The binder covers a surface of TusC, a sulfurtransferase complex subunit from Halieaceae, made of an exposed strand edge and the helices and loops beside it.

Target sequence: MSTKQSRKTLIITRHAPYAMGTAKAALDTILAMAAFDQPVSILFQGEGVLQLLPGQDSENSGMKSLLRQIASLVLYDVERVYVDSASADRFAVDLSTCPIAVCSLQQNQIRDLLLEHDTLLGF

Starting binder, a 64-residue minibinder: MTQKEFVKKFKEYAEKHNIKGVKFEEEEDGIPLIDFPANYGNTGITLEEYEEAIKAFLKFFIEN

Predicted starting complex, target first:
């Protein structure tokens, strides 16, 4: 039964793009939730920030560009994209090269972000 | 339905249906997190079980 308000979902994606298919699983989940008009936001944390590097999924390997797929989704189906600033610093990710508009957050802002959402999904 | 009630009901559903590819965690302040762990070999979870858990969540989310 449709609710009075949609549940706000935060997807926390934490793994490098070439590891175990979890980044793809997060992407598929975002697609599914968008199909049901559920508001979804993304937090890149830990090694997940490596997904935002240009060429990280290596076009030379014949693998699909995960970043290109994320950028396409974010354009139409995602409310906000957040990045853990400590993780970006730790893994030396330069967010100025990111083709997606992101909001870089400090630890206390991440805590507040988690509290603002109705459902937290970790990938 | 509250976030805590939703998570509790999904946890009960997952246990009833023997869904193995999902973990139920809490963030530091007791905020519930539904986790789909990436590691197939270290967790003892197969790729099929991982994908089943995500599908079960989506079905449950849509139906509730």
């Amino acid at each position: 039964m449709s609710t009075k308000q949609s549940r706000k979902t935060l997807i926390i994606t934490r793994h490098a793009p070439y590891a175990m298919g979890t980044a793809k699983a997060a992407l598929d989940t975002i697609l599914a939730m968008a199909a049901f008009d559920q508001p979804v936001s993304i937090l890149f944390q830990g090694e997940g920030v490596l997904q935002l590097l240009p060429g990280q999924d290596s076009e030379n390997s014949g693998m699909k560009s995960l970043l290109r797929q994320i950028a396409s989704l974010v354009l139409y189906d995602v409310e906000r994209v957040y990045v853990d600033s400590a993780s970006a610093d730790r893994f030396a990710v330069d967010l100025s090269t990111c083709p997606i508009a992101v909001c870089s957050l400090q630890q206390n802002q991440i805590r507040d972000l988690l509290l603002e959402h109705d459902t937290l999904l970790g990938f | 339905m509250t976030q805590k009630e939703f998570v509790k009901k999904f946890k009960e559903y997952a246990e009833k249906h023997n869904i193995k590819g999902v973990k139920f965690e809490e963030e530091e302040d007791g905020i519930p997190l539904i986790d789909f762990p990436a590691n197939y070999g270290n967790t003892g979870i197969t790729l099929e079980e991982y994908e089943e858990a995500i599908k079960a969540f989506l079905k449950f989310f849509i139906e509730n």

The binder's second strand pairs with the target's backbone at Leu120 and Gly122, while its second helix lies across target Ala25, Met33 and Phe123. All structures and outcomes here are computed, and none has been confirmed by experiment. Each candidate is made from, and compared with, the working design, meaning the best so far.

## Positions 3, 32 and 61

Do the replacements Q3V, P32A and F61K give the target a stronger partner? No, a weaker one is predicted. Binder Val3 loses glutamine's hydrogen bonds to the target backbone, and Lys61 puts a positive charge near target Arg7, where phenylalanine packed. Either could hurt; position 32 hardly makes contact.

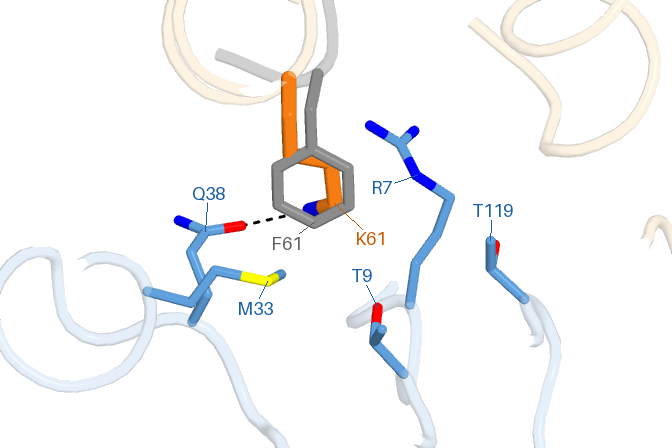
F61K near target Arg7, Met33 and Gln38, with the old side chain gray, the new one orange and target residues blue. Only one of the repeated predictions is pictured each time, with dashes for its possible hydrogen bonds; the text goes by what most predictions agree on, which may be fewer bonds.

## Positions 33 and 35

Is L33M with D35E a gain or a loss? Seemingly neither, in the prediction. Binder residue 33 leaves target Leu120 and Leu121, and residue 35 loses its salt bridge to target Arg14. Why this costs nothing is unclear.

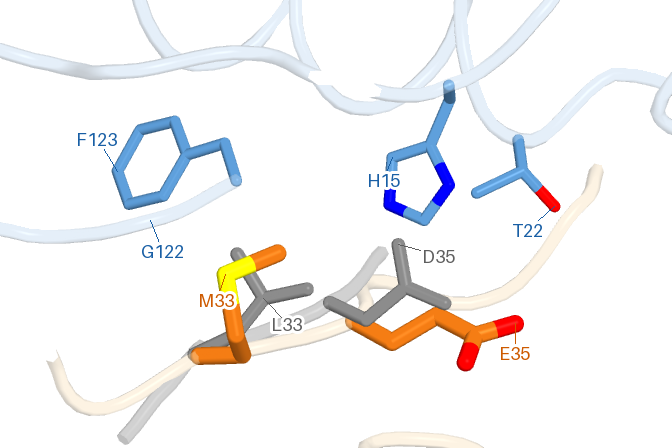
L33M and D35E near target His15 and Gly122, with the old binder laid onto the new pose.

## Positions 33 and 61

How would you label L33N with F61Y: gain, loss or neutral? A predicted loss. Binder Tyr61 adds a hydrogen bond to target Thr9, but polar Asn33 abandons target Leu120 and Leu121. The whole pose shifts, making blame hard to assign.

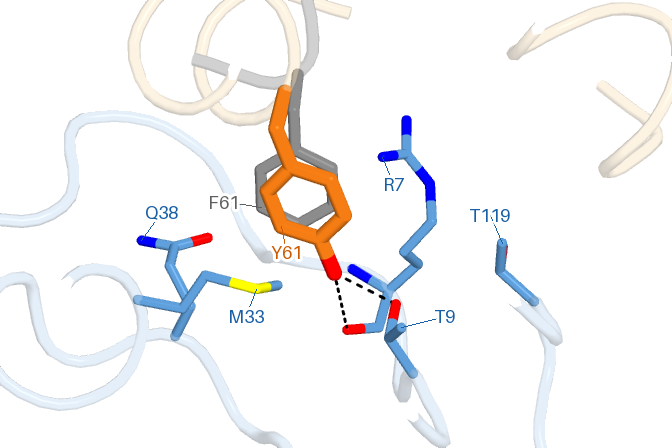
F61Y near target Arg7, Thr9 and Met33.

## Positions 35 and 62

Do D35Y and I62F make a stronger partner? Yes, stronger in the prediction. Binder Tyr35 trades the salt bridge with target Arg14 for a hydrogen bond to target His15 and packing on Gly122. Binder Phe62 reaches target Met33 and Gln38 as well as Phe36, which isoleucine already touched. The rings plausibly cover more surface, and both enter the working design.

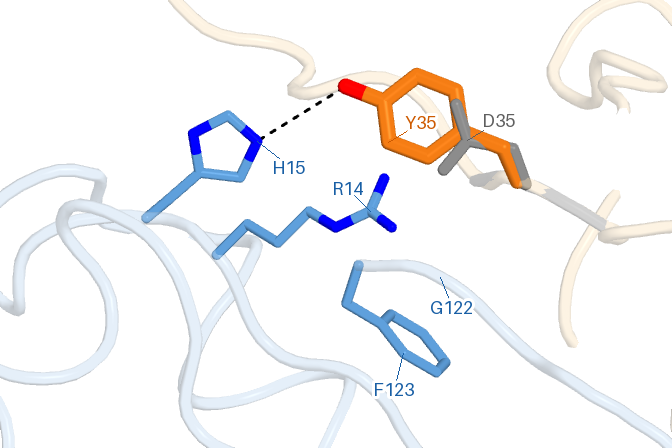
D35Y near target Arg14, His15 and Gly122.

## Positions 34 and 62

Would you call I34M with F62Y a gain or a loss? A large predicted loss. Binder Met34 keeps the strand pairing, but Tyr62 only grazes the patch that phenylalanine covered. The hydroxyl may fit poorly, though methionine could also be responsible.

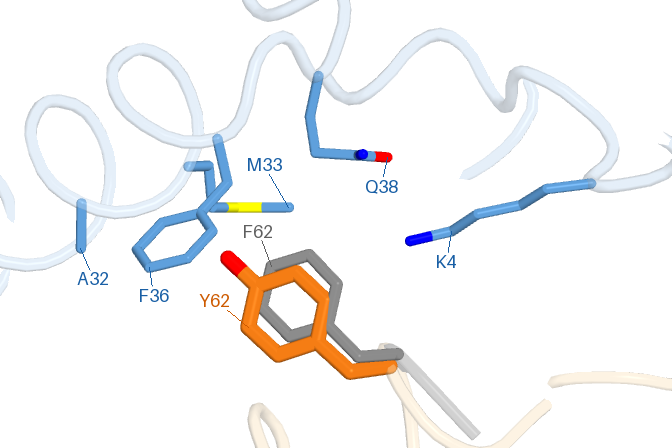
F62Y near target Met33, Phe36 and Gln38.

## Positions 28 and 29

Which label suits E28W with D29E? Neutral, as computed. Binder Trp28 gains packing on target Ile110, Arg111 and Leu114, while Glu29 loses aspartate's salt bridge to Arg111. The effects may cancel.

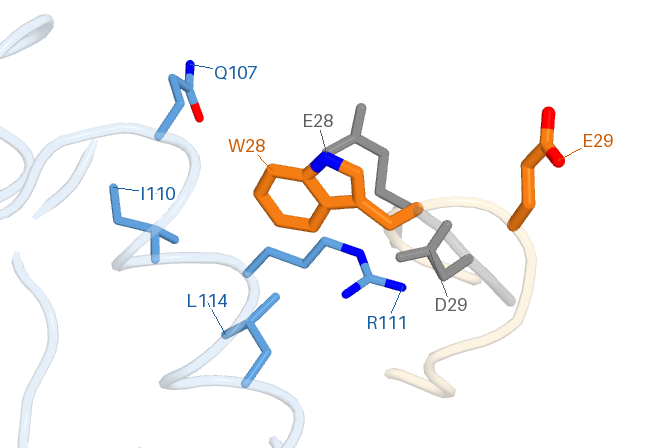
E28W and D29E near target Ile110, Arg111 and Leu114.

## Positions 50 and 62

Does the candidate with Y50I and F62M make a stronger partner? No, it is modelled as weaker. Binder Ile50 loses tyrosine's contact with target Thr22 and Ala25, and Met62 retains only target Phe36. Both smaller side chains appear to cover less.

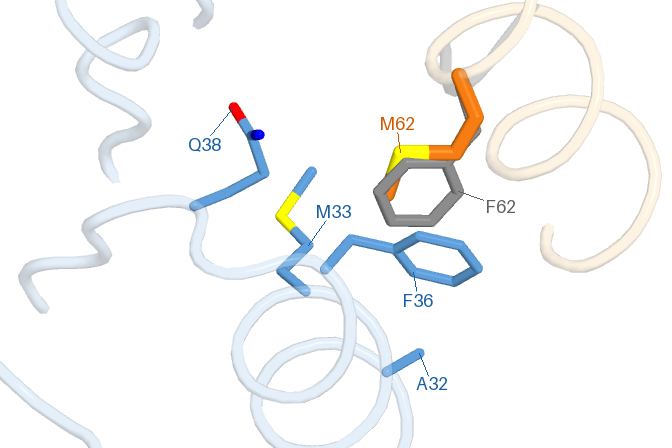
F62M near target Met33, Phe36 and Gln38.

## Positions 29 and 61

Is D29W with F61D a gain or a loss? A predicted wash. Binder Trp29 swaps a salt bridge for packing on target Gln107, Arg111 and Leu114. Binder Asp61 makes the reverse trade, forming a salt bridge with target Arg7 and a hydrogen bond to Gln38. Complementary charge may compensate for the missing ring.

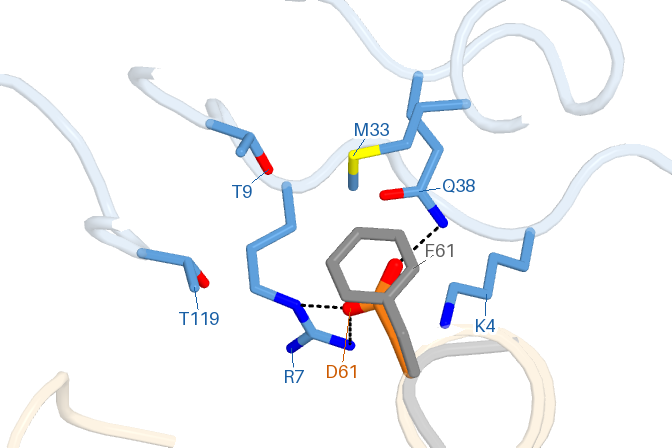
F61D near target Arg7, Met33 and Gln38.

## Positions 34 and 62 again

Gain, loss or neutral for I34M with F62A? A large computed loss. Binder Met34 again preserves the strand pairing, while little Ala62 lets go of target Met33 and Gln38. Lost packing is a plausible cause, but I34M is common to this candidate and the earlier steep drop, so it remains suspect.

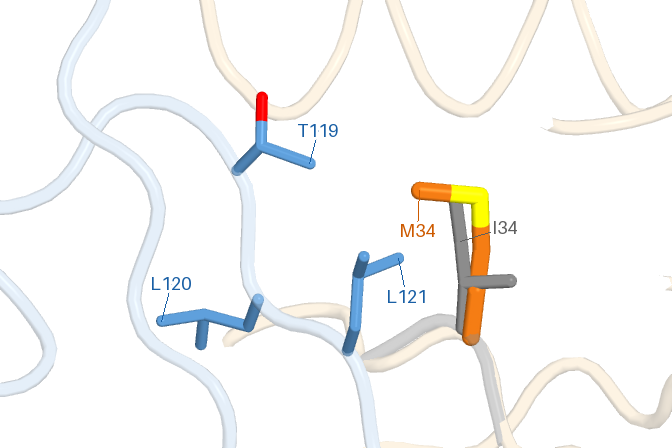
I34M near target Thr119, Leu120 and Leu121.

## Positions 33, 38 and 50

Do L33W, A38H and Y50Q give a stronger partner? No, a weaker one is expected. Binder Trp33 reaches target Ile12 and Leu114, and His38 hydrogen-bonds to target Thr22, but Gln50 loses tyrosine's packing. Binder Glu27 and Ile31 also leave target Leu114, perhaps crowded out by tryptophan.

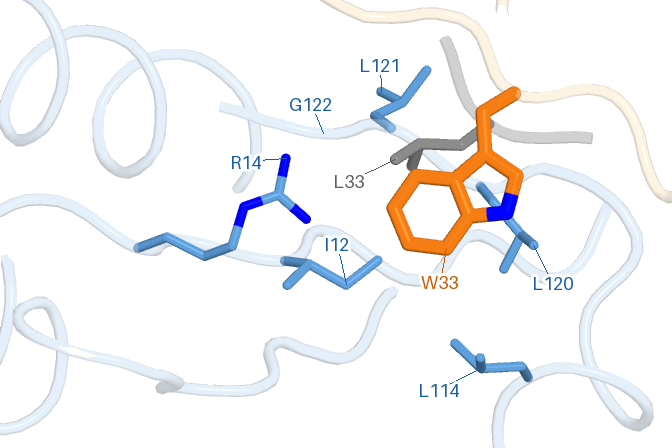
L33W near target Ile12, Leu114 and Leu120.

## Positions 27 and 57

Is E27L with F57I a gain or a loss? Apparently neither, as modelled. Binder Leu27 cannot keep the salt bridge to target Arg14, but binder Glu25 takes it over. Binder Ile57 holds target Leu121 while releasing Met33 and Thr119.

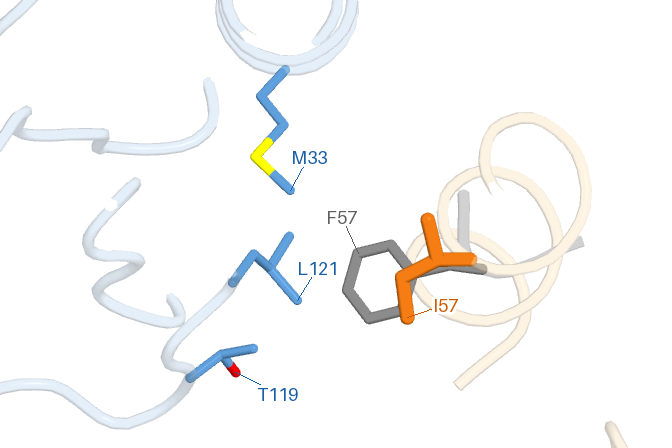
F57I near target Met33, Thr119 and Leu121.

## Positions 3 and 63

What label fits Q3F with E63D? A predicted loss. Binder Phe3 packs on target Asp118, Thr119 and Leu120 but cannot make glutamine's hydrogen bonds to the backbone of Leu114 and His117. Position 63 scarcely makes contact, so those bonds are the likelier explanation.

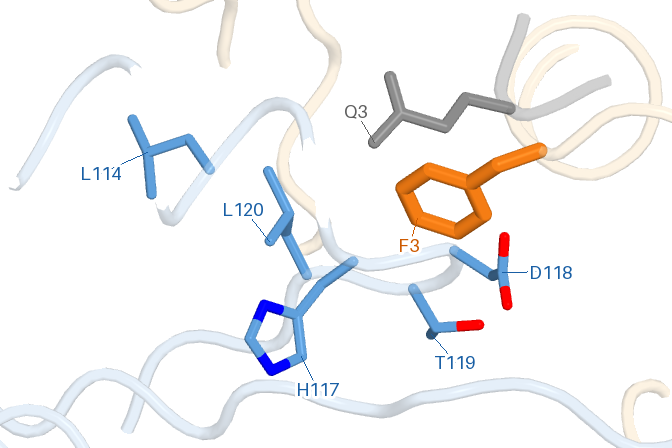
Q3F near target Leu114, His117 and Asp118.

## Positions 28 and 36

Do E28Q and F36L make a stronger partner? No, weaker by prediction. Binder position 28 has little contact to lose. Binder Leu36 keeps the backbone pairing and still touches target Phe123, but binder Ile54 loses that contact. The ring at 36 may organize the surrounding packing.

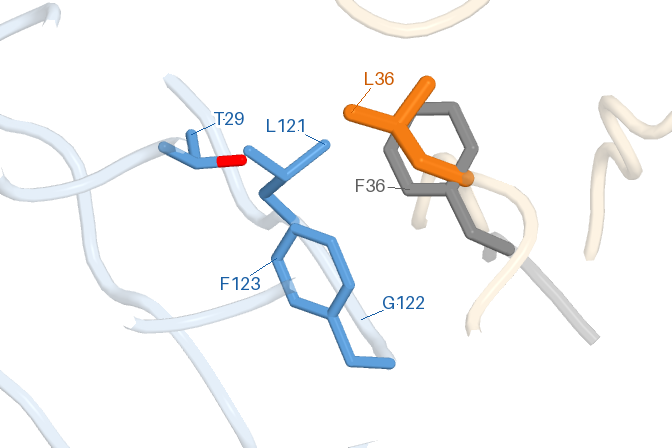
F36L near target Leu121, Gly122 and Phe123.

## Positions 28 and 54

Would you expect a gain or a loss from E28D with I54M? The prediction is a large loss. Binder Asp28 makes no steady contact, and Met54 keeps isoleucine's contact with target Phe123 while adding Thr29. The contacts do not explain so steep a fall.

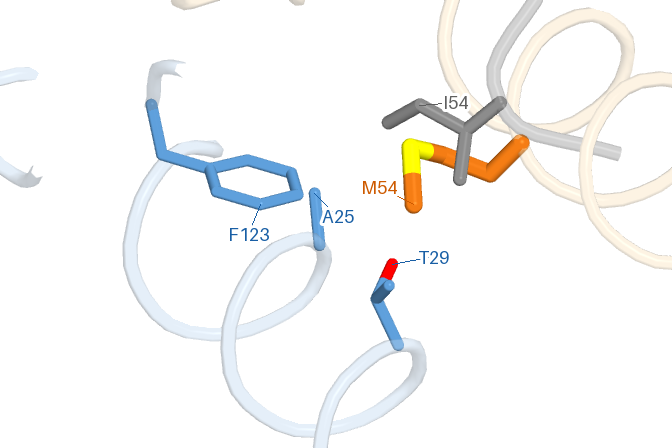
I54M near target Thr29 and Phe123.

## Positions 54 and 62

How would you label I54S with F62Y? A large modelled loss. Small, polar binder Ser54 loses target Phe123. Binder Tyr62 hydrogen-bonds to the backbone of target Ala32 but gives up Met33 and Gln38. Thinner nonpolar packing at either site could account for it.

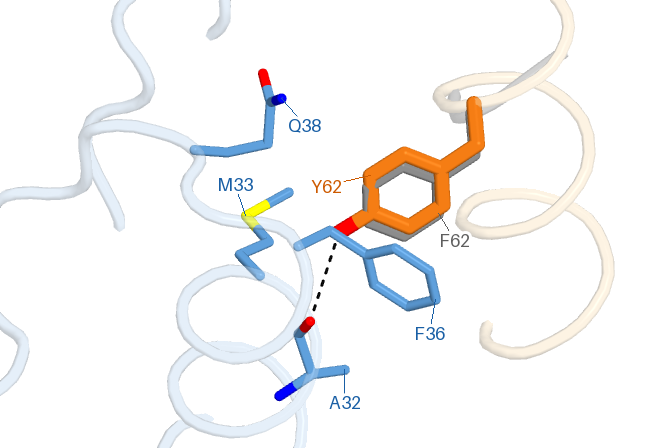
F62Y near target Ala32, Met33 and Phe36.

## Positions 7, 38 and 42

Do V7A, A38P and N42L give a stronger partner? Yes, a stronger one is predicted. Binder Pro38 packs on target His15, Met20 and Thr22, where alanine made only glancing contact, and may stiffen its loop. Binder positions 7 and 42 have no steady target contact, though indirect effects are possible. All three join the working design.

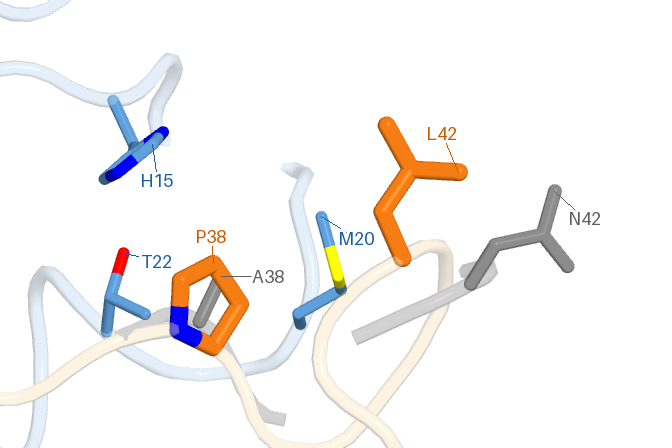
A38P and N42L, with target His15, Met20 and Thr22.

## Positions 16, 23 and 50

Are K16E, K23L and Y50R together a gain or a loss? A computed wash. Binder positions 16 and 23 stay off the target. Binder Arg50 trades tyrosine's packing on target Ala25 for packing and a hydrogen bond at Thr22, so its long side chain may be an adequate substitute.

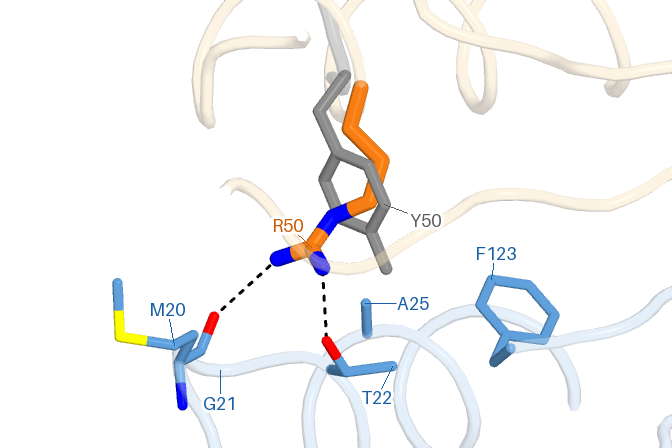
Y50R near target Thr22 and Ala25.

## Positions 17 and 27

Gain, loss or neutral for H17R with E27L? A predicted gain. Binder residue 17 makes no steady target contact before or after. Binder Leu27 again cedes target Arg14 to binder Glu25, and binder Tyr35 now packs on that arginine. E27L was neutral alongside F57I, so the credit is uncertain. Both replacements enter the working design.

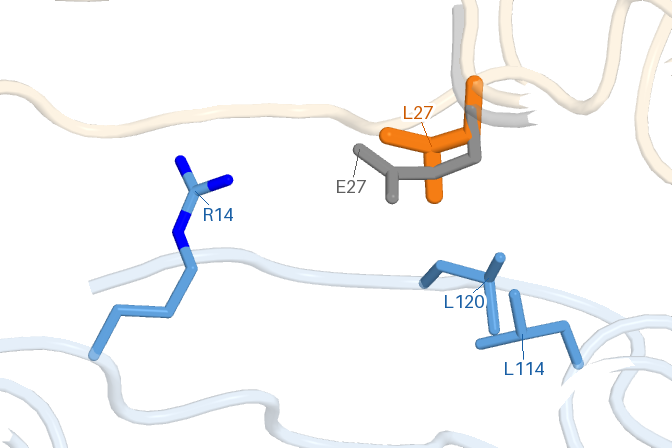
E27L near target Arg14, Leu114 and Leu120.

## Positions 33 and 61 again

Do L33I and F61M make a stronger partner? No, a weaker one is computed. Binder Ile33 keeps target Leu120 but loses Leu121 and Gly122, and Met61 loses target Gln38. Matching nonpolar character seems insufficient without matching shape.

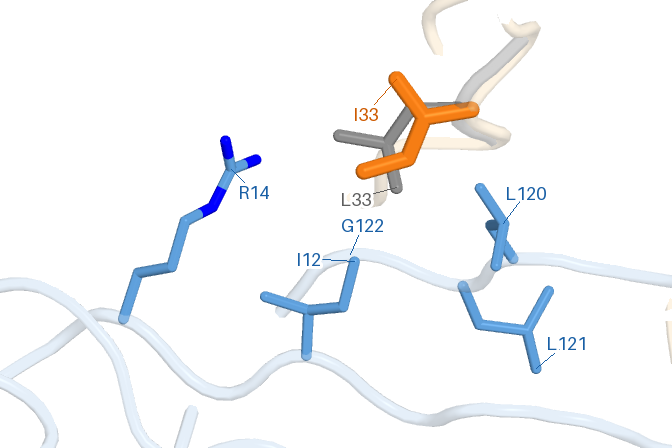
L33I near target Leu120, Leu121 and Gly122.

## What the target wants

The best design carries V7A, H17R, E27L, D35Y, A38P, N42L and I62F. It is predicted to bind far better than the start, with a confidently modelled interface.

Final sequence: MTQKEFAKKFKEYAEKRNIKGVKFEELEDGIPLIYFPPNYGLTGITLEEYEEAIKAFLKFFFEN

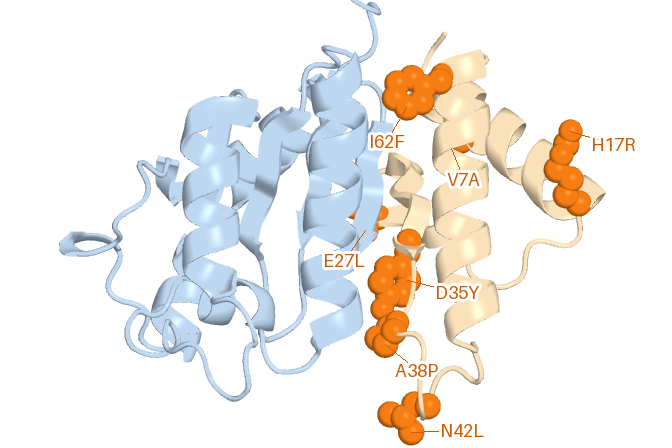
The final complex, with the target pale blue, the binder pale orange and side chains that differ from the start as orange spheres.

Because replacements came in groups, individual preferences are inferences. The predictions favor a binder strand whose Ile34 and Phe36 pair with the backbone of target Leu120 and Gly122, with Leu33 packing alongside and Tyr35 and Pro38 meeting target His15. On the binder's second helix, they favor Ile54 against target Phe123, phenylalanines at 61 and 62 over target Met33 and Gln38, and tyrosine or arginine at 50 near target Thr22.

Around the rim, they favor binder Gln3 for its hydrogen bonds to the target backbone. Acidic side chains suit target Arg14, Arg111 and Arg7, although individual salt bridges appear replaceable. On the binder, the predictions caution against lysine at 61, methionine at 34, methionine or serine at 54, leucine at 36, and exchanging Phe62 for tyrosine or a smaller side chain.